Antibody Fv design against a thioredoxin domain-containing protein

The target, a thioredoxin domain-containing protein from Pseudomonadota: MPEIVVSDLSQLETAINESPAVLAYFSGPNCNVCKVVKPKILELLKSQFPQMDLYYVDCDALPQAASQYGVLSIPAVALFFDRKETKRLVRTFSIGELEQAISRPYELLFTD

The starting Fv, numbered sequentially along each chain (H: marks heavy-chain residues, L: light-chain residues, and target residues have no prefix): VH: QVQLQQSGADLVRPGASVKLSCTASGFSISNHLMHWVKQRPEQGLEWIGRIIIALGSIKYAPKFQDKATLTADTSSNTAYLQLSSLTSEDTAVYYCGRNLFFLSWGQGTTLTVSS VL: DIVMTQSQKLMSTSVGDRVSITCKASQIVRTYLAWYQQKPGQSPKPLIYLATTRHTGVPDRFTGSGSGTDFTLTINNVQSDDLADYFCLQGYSDPATFGAGTKLELK

Every structure and every effect on binding described here comes from a prediction model's assessment of the interface, and none has been measured.

Round 1. Q: What happens on changing H:arginine 50 to asparagine? In the starting design, which is the first reference, this CDR-H2 residue rests against the target's Asp82 and forms a salt bridge with it, while lying near the like-charged Arg83. A: Predicted affinity decreases sharply, and the edit is dropped. The model cannot place the variant with confidence, so there are no new contacts to read. Asparagine is short and neutral, and the likely lesson is that pairing with Asp82 is worth much more than relieving any repulsion from Arg83.

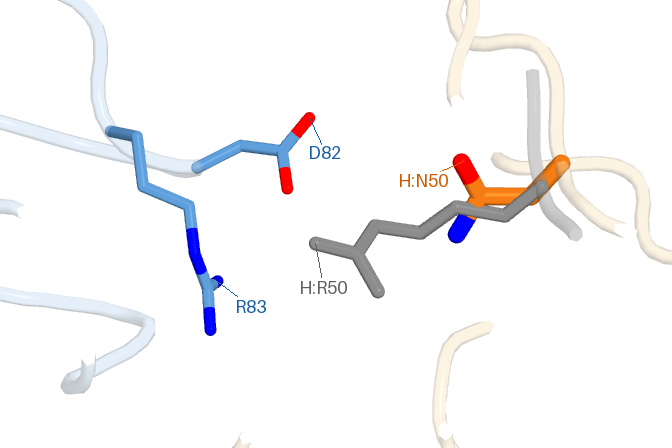
H:arginine 50 to asparagine beside Asp82 and Arg83, with the old side chain in gray, the new one in orange and the target's residues in blue. These views use one predicted model apiece and draw its polar contacts as dashes; the text follows the consensus of the predictions, so the two can differ.

Round 2. Q: How does the design respond to two CDR-L3 edits, L:tyrosine 92 to tryptophan and L:aspartate 94 to glutamate? The tyrosine lies against Ser19 and Pro20, and the aspartate makes a salt bridge with Arg83. A: The variant scores far below the reference, which stays. No reliable binding mode emerges. Both edits keep the general chemistry while enlarging the side chain, so this loop may have little room to spare, but either could be responsible.

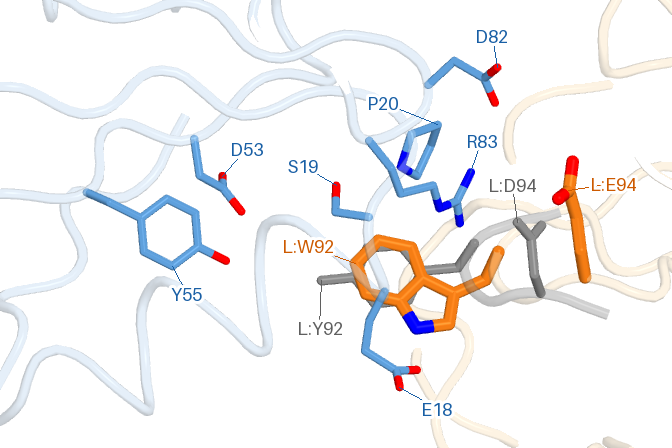
L:tyrosine 92 to tryptophan and L:aspartate 94 to glutamate, with target residues including Ser19, Pro20, Asp82 and Arg83.

Round 3. Q: What comes of changing H:serine 57 to threonine, at a CDR-H2 position that hydrogen-bonds to Asp82? A: By the model, the design is more likely to bind, and it becomes the reference. Threonine keeps the hydrogen bond and also touches Lys84, although H:Lys59 loses its contact with Arg83. The added methyl group probably supplies extra packing while the hydroxyl goes on serving the aspartate.

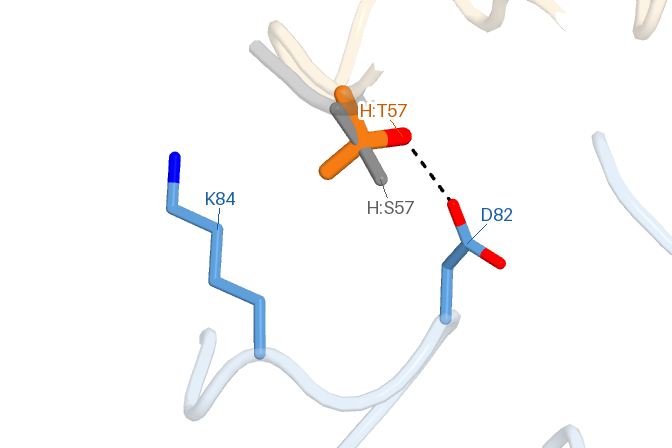
H:serine 57 to threonine, with Asp82 and Lys84.

Round 4. Q: What is the combined effect of H:arginine 50 to lysine, H:lysine 59 to aspartate and L:serine 93 to glycine? H:Arg50 holds the salt bridge to Asp82, H:Lys59 only grazes Asp82, and L:Ser93 lightly brushes Glu18 and Arg83. A: Predicted affinity decreases, and none of the edits is kept. H:Lys50 preserves the salt bridge and remains near Arg83, while L:Gly93 is as marginal as the serine was. H:Asp59, however, puts a negative charge close to Asp82, and H:Leu55 loses contact with Phe81. Repulsion between the aspartates is a plausible cause, though this round cannot separate it from the other edits.

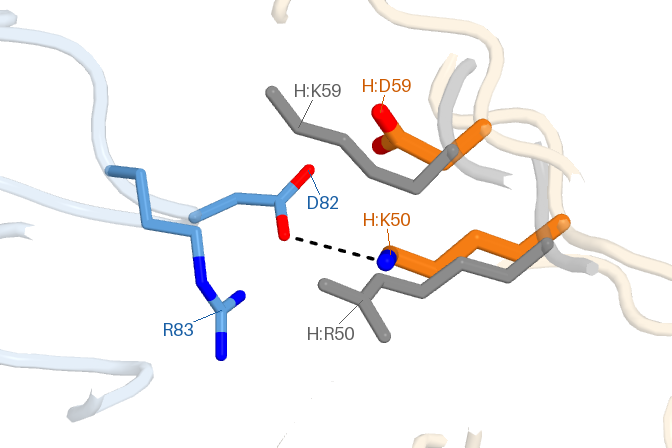
H:arginine 50 to lysine and H:lysine 59 to aspartate, with Asp82 and Arg83.

Round 5. Q: Does it matter if CDR-L1 is edited from L:threonine 31 to asparagine? The threonine hydrogen-bonds to Gln51 in the starting design but makes only glancing contact with it in the current reference. A: This variant scores above the reference and replaces it. L:Asn31 forms a hydrogen bond with Gln51. Its amide reaches farther than threonine's hydroxyl and can both donate and accept, which probably makes it a better partner for the glutamine.

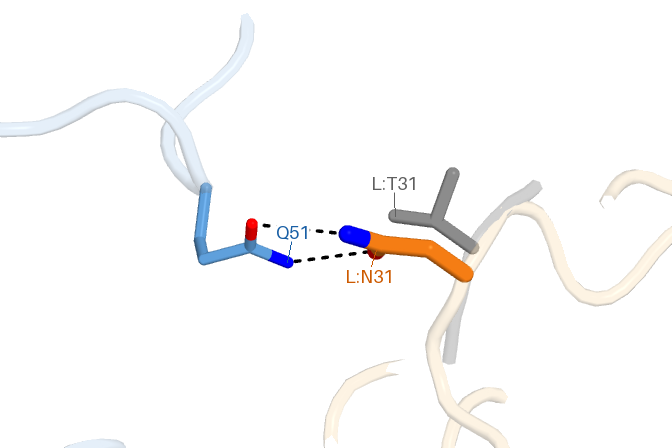
L:threonine 31 to asparagine, with Gln51.

Round 6. Q: What about L:arginine 30 to lysine, where the CDR-L1 arginine forms a salt bridge with Asp53? A: Predicted affinity is essentially unchanged, so the reference keeps its arginine. Lysine makes the same salt bridge. This suggests that Asp53, on a target strand, needs a positive charge within reach and has little preference for which side chain delivers it.

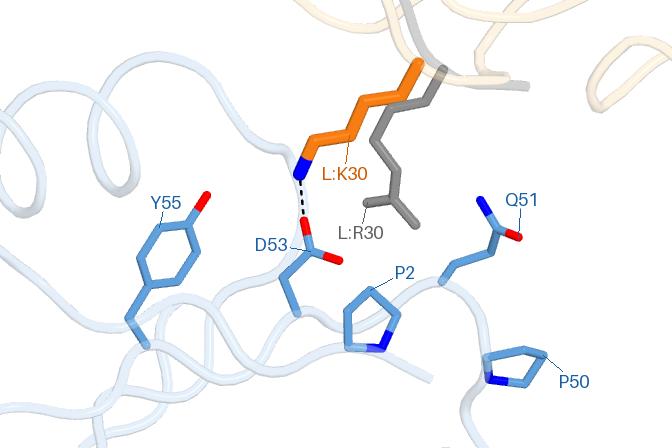
L:arginine 30 to lysine, with Asp53 and neighbors including Gln51 and Tyr55.

Round 7. Q: How does the design fare with H:phenylalanine 102 to isoleucine? This CDR-H3 residue has no consistent contact with the target. A: It scores about level with the reference, and the edit is not adopted. Isoleucine does not engage the target either. Exchanging one hydrophobic side chain for another away from the contact surface apparently matters little, even within CDR-H3.

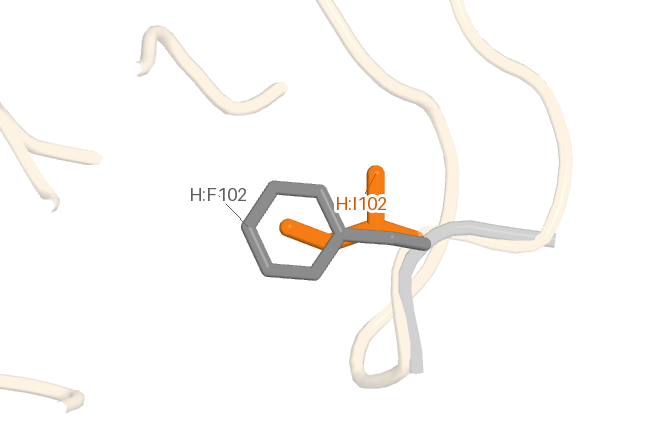
H:phenylalanine 102 to isoleucine, with no target residue near enough to be drawn.

Round 8. Q: What follows from pairing H:threonine 57 to proline with L:tyrosine 92 to leucine? H:Thr57 hydrogen-bonds to Asp82 and touches Lys84. L:Tyr92 lies against Ser19 and Pro20, and its backbone hydrogen-bonds to Arg83. A: The model finds the design much less likely to bind, and both edits are discarded. It offers no dependable arrangement for the complex. Proline removes the hydroxyl that served Asp82 and restricts the backbone, while leucine gives up a flat ring beside Pro20. Either could be costly. Both variants that replace L:Tyr92 have fared badly, but each also carries a second edit.

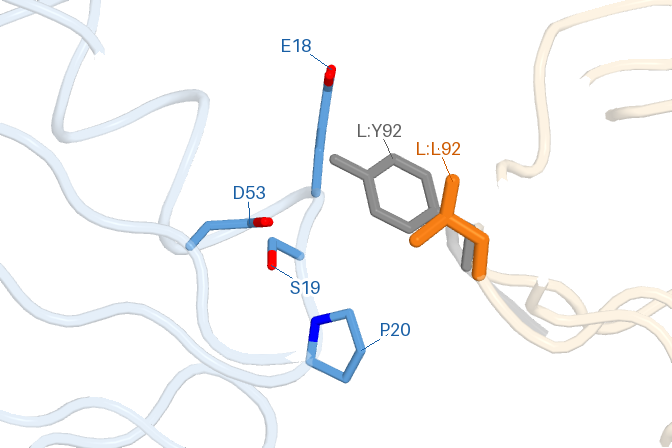
L:tyrosine 92 to leucine, with Glu18, Ser19, Pro20 and Asp53.

Round 9. Q: What do H:leucine 33 to proline, L:arginine 30 to lysine and L:serine 93 to threonine do together? H:Leu33, in CDR-H1, only skims Leu108 and Leu109. L:Arg30 pairs with Asp53, and L:Ser93 brushes Glu18 and Arg83. A: Predicted affinity increases, and all three edits enter the reference. H:Pro33 settles against Leu108, L:Lys30 keeps the salt bridge, and L:Thr93 packs against Glu18. Elsewhere, new hydrogen bonds join H:Asn99 to Asp112 and L:Tyr92 to Asp53, while L:Asp94 comes near the like-charged Asp82. H:Asn31 loses its hydrogen bond and packing with Arg104, and H:Leu100 loses Pro20. Since the lysine made little difference alone in round 6, the gain probably comes from the proline, the threonine or the combination, perhaps through a small shift in how the Fv sits.

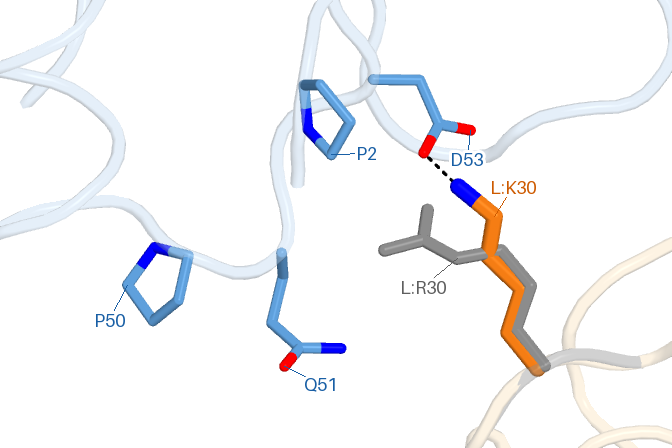
L:arginine 30 to lysine, with Pro2, Pro50, Gln51 and Asp53.

Round 10. Q: What is the effect of L:lysine 30 to glutamine, at the position paired with Asp53? A: The variant scores below the reference, so lysine stays. Glutamine makes only faint contact with Asp53, and the salt bridge is gone. The hydrogen bond from L:Tyr92 to Asp53 and the packing of L:Thr93 against Glu18 also disappear. Together with round 6, this points to charge as the important property: arginine and lysine both serve, while a neutral side chain of similar reach does less well.

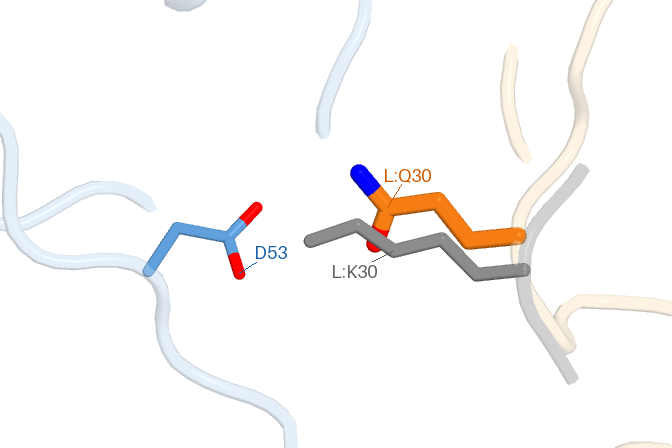
L:lysine 30 to glutamine, with Asp53.

Round 11. Q: How does H:proline 33 to alanine play out, given that the proline rests against Leu108? A: Predicted affinity decreases steeply, and the proline is retained. Alanine hardly reaches Leu108, and L:His55 loses its hydrogen bond to Asp112. Proline's ring may both fill the space beside this helix residue and hold CDR-H1 in a useful shape. The earlier leucine also made little contact, so bulk alone does not seem to be the answer. The contact changes only partly explain so large a drop.

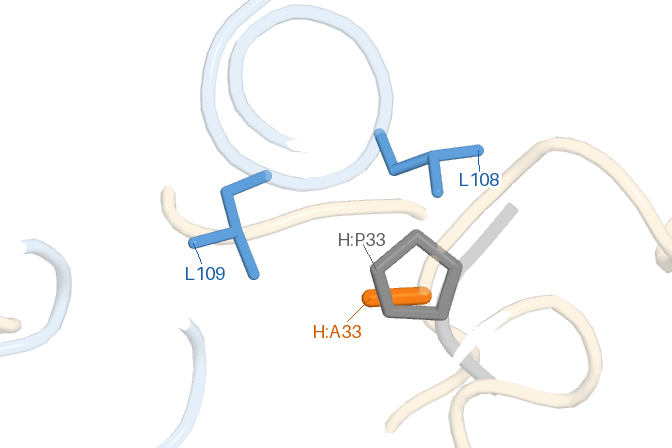
H:proline 33 to alanine, with Leu108 and Leu109.

Round 12. Q: What results from H:leucine 55 to phenylalanine, H:leucine 100 to lysine and L:leucine 33 to valine? H:Leu55, in CDR-H2, touches Phe81 and Leu108, and its backbone hydrogen-bonds to Lys84. H:Leu100, in CDR-H3, sits against Phe110, while L:Leu33 has no lasting target contact. A: The design is far less likely to bind, by the model, and the reference stands. H:Phe55 keeps the old contacts and spreads onto Asp82, Pro105 and Leu109. H:Lys100 merely grazes Pro20, Leu109 and Phe110, and L:Val33 stays clear of the target. Also lost are the contacts of H:Ala54 with Leu108 and L:Tyr92 with Ser19, and the hydrogen bond from L:His55 to Asp112. A charge beside a hydrophobic patch is a likely liability, but the larger ring could also displace its neighbors, and no edit is isolated. Extra contacts at one position do not guarantee a better interface.

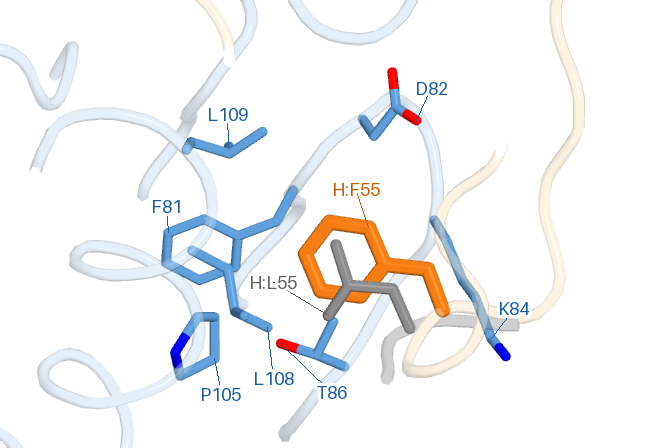
H:leucine 55 to phenylalanine, with target residues including Phe81, Asp82, Lys84, Pro105, Leu108 and Leu109.

Round 13. Q: Where do H:isoleucine 52 to asparagine and H:arginine 98 to tyrosine lead? The CDR-H2 isoleucine leans on Asp82, and the CDR-H3 arginine forms a salt bridge with Asp112, the target's C-terminal residue. A: The pair scores far below the reference and is set aside. The model is unsure how this variant would dock. One edit replaces nonpolar packing with a polar amide and the other removes a charge pair, so either or both may account for the loss.

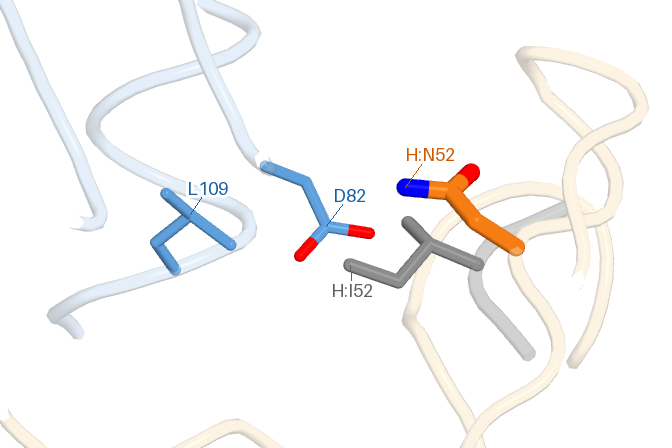
H:isoleucine 52 to asparagine, with the variant laid onto the earlier design's pose beside Asp82 and Leu109.

Round 14. Q: What happens with H:leucine 100 to phenylalanine and L:glycine 91 to alanine? The leucine contacts Phe110, and the CDR-L3 glycine just brushes Pro20. A: Predicted affinity increases, making this the new reference. H:Phe100 lies against Pro20, Leu109 and Phe110, whereas L:Ala91 still only brushes Pro20. L:Thr93 gains a hydrogen bond to the backbone of Glu18, and H:Asn99 loses its bond to Asp112. An aromatic ring covering more of the hydrophobic patch is a reasonable explanation, and it fits the weak engagement of lysine here in round 12. The alanine may also help by steadying its loop, and the two edits are not tested apart.

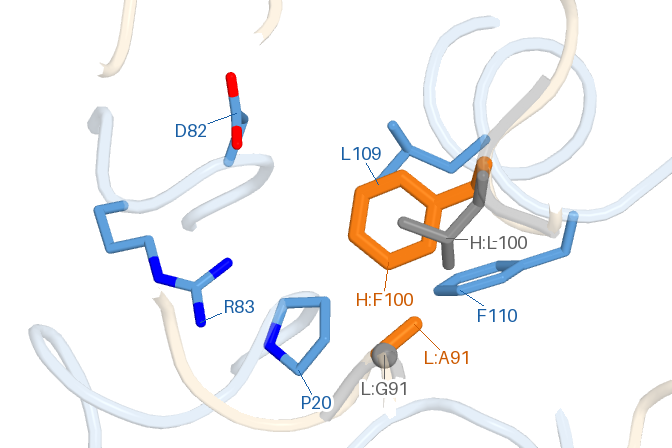
H:leucine 100 to phenylalanine and L:glycine 91 to alanine, with target residues including Pro20, Leu109 and Phe110.

Round 15. Q: What does H:asparagine 31 to glutamate do? In the reference, this CDR-H1 residue has only slight contact with Arg104 and Leu108. A: The model rates the variant about as likely to bind as the reference, and the edit is not carried forward. Glutamate skims Leu108 and forms no salt bridge with Arg104, while L:Lys30 adds some packing against Asp53. An opposite charge in the neighborhood seems to bring little unless the side chains actually meet.

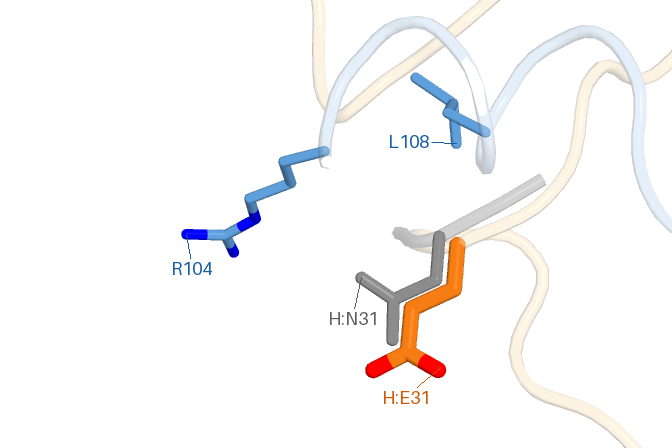
H:asparagine 31 to glutamate, with Arg104 and Leu108.

The best design overall comes from round 14 and scores far above the start, with a confidently predicted interface. It carries the new residues H:Pro33, H:Thr57, H:Phe100, L:Lys30, L:Asn31, L:Ala91 and L:Thr93.

Its sequence: VH: QVQLQQSGADLVRPGASVKLSCTASGFSISNHPMHWVKQRPEQGLEWIGRIIIALGTIKYAPKFQDKATLTADTSSNTAYLQLSSLTSEDTAVYYCGRNFFFLSWGQGTTLTVSS VL: DIVMTQSQKLMSTSVGDRVSITCKASQIVKNYLAWYQQKPGQSPKPLIYLATTRHTGVPDRFTGSGSGTDFTLTINNVQSDDLADYFCLQAYTDPATFGAGTKLELK

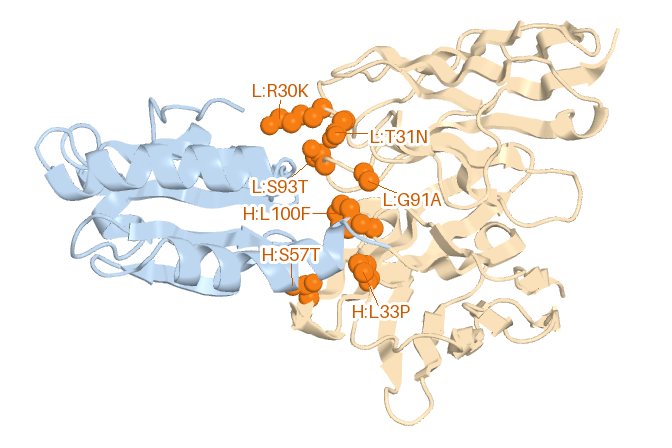
The whole final complex, with the target in pale blue, the binder in pale orange and the side chains that differ from the start as orange spheres.

Q: What does this target want from a binder? A: The predictions favor positive side chains facing its exposed aspartates: H:Arg50 at Asp82, lysine or arginine at L:30 for Asp53, and H:Arg98 at Asp112. Single edits support the first two pairings, while the third is tested only alongside another change. In the other direction, L:Asp94 supplies a negative partner for Arg83.

The nonpolar surface formed by Pro20, Phe81 and the helix residues Leu108, Leu109 and Phe110 suits hydrophobic side chains. The best design offers H:Phe100, L:Tyr32 and L:Tyr92 around Pro20, and H:Ile52, H:Ala54 and H:Leu55 at Leu108. Proline is strongly preferred to alanine at H:33, although its contact with Leu108 is not prominent in the final model. Compact polar residues complete the fit, with H:Thr57 hydrogen-bonding to Asp82, L:Asn31 to Gln51 and L:Thr93 to the backbone of Glu18.

The predictions argue against neutralizing H:50 or L:30. On the less certain evidence of combined edits, they also disfavor an acid at H:59 beside Asp82, a charge at H:100 and replacement of L:Tyr92. The edits tried at H:31 and H:102, where contact is faint or absent, make little predicted difference.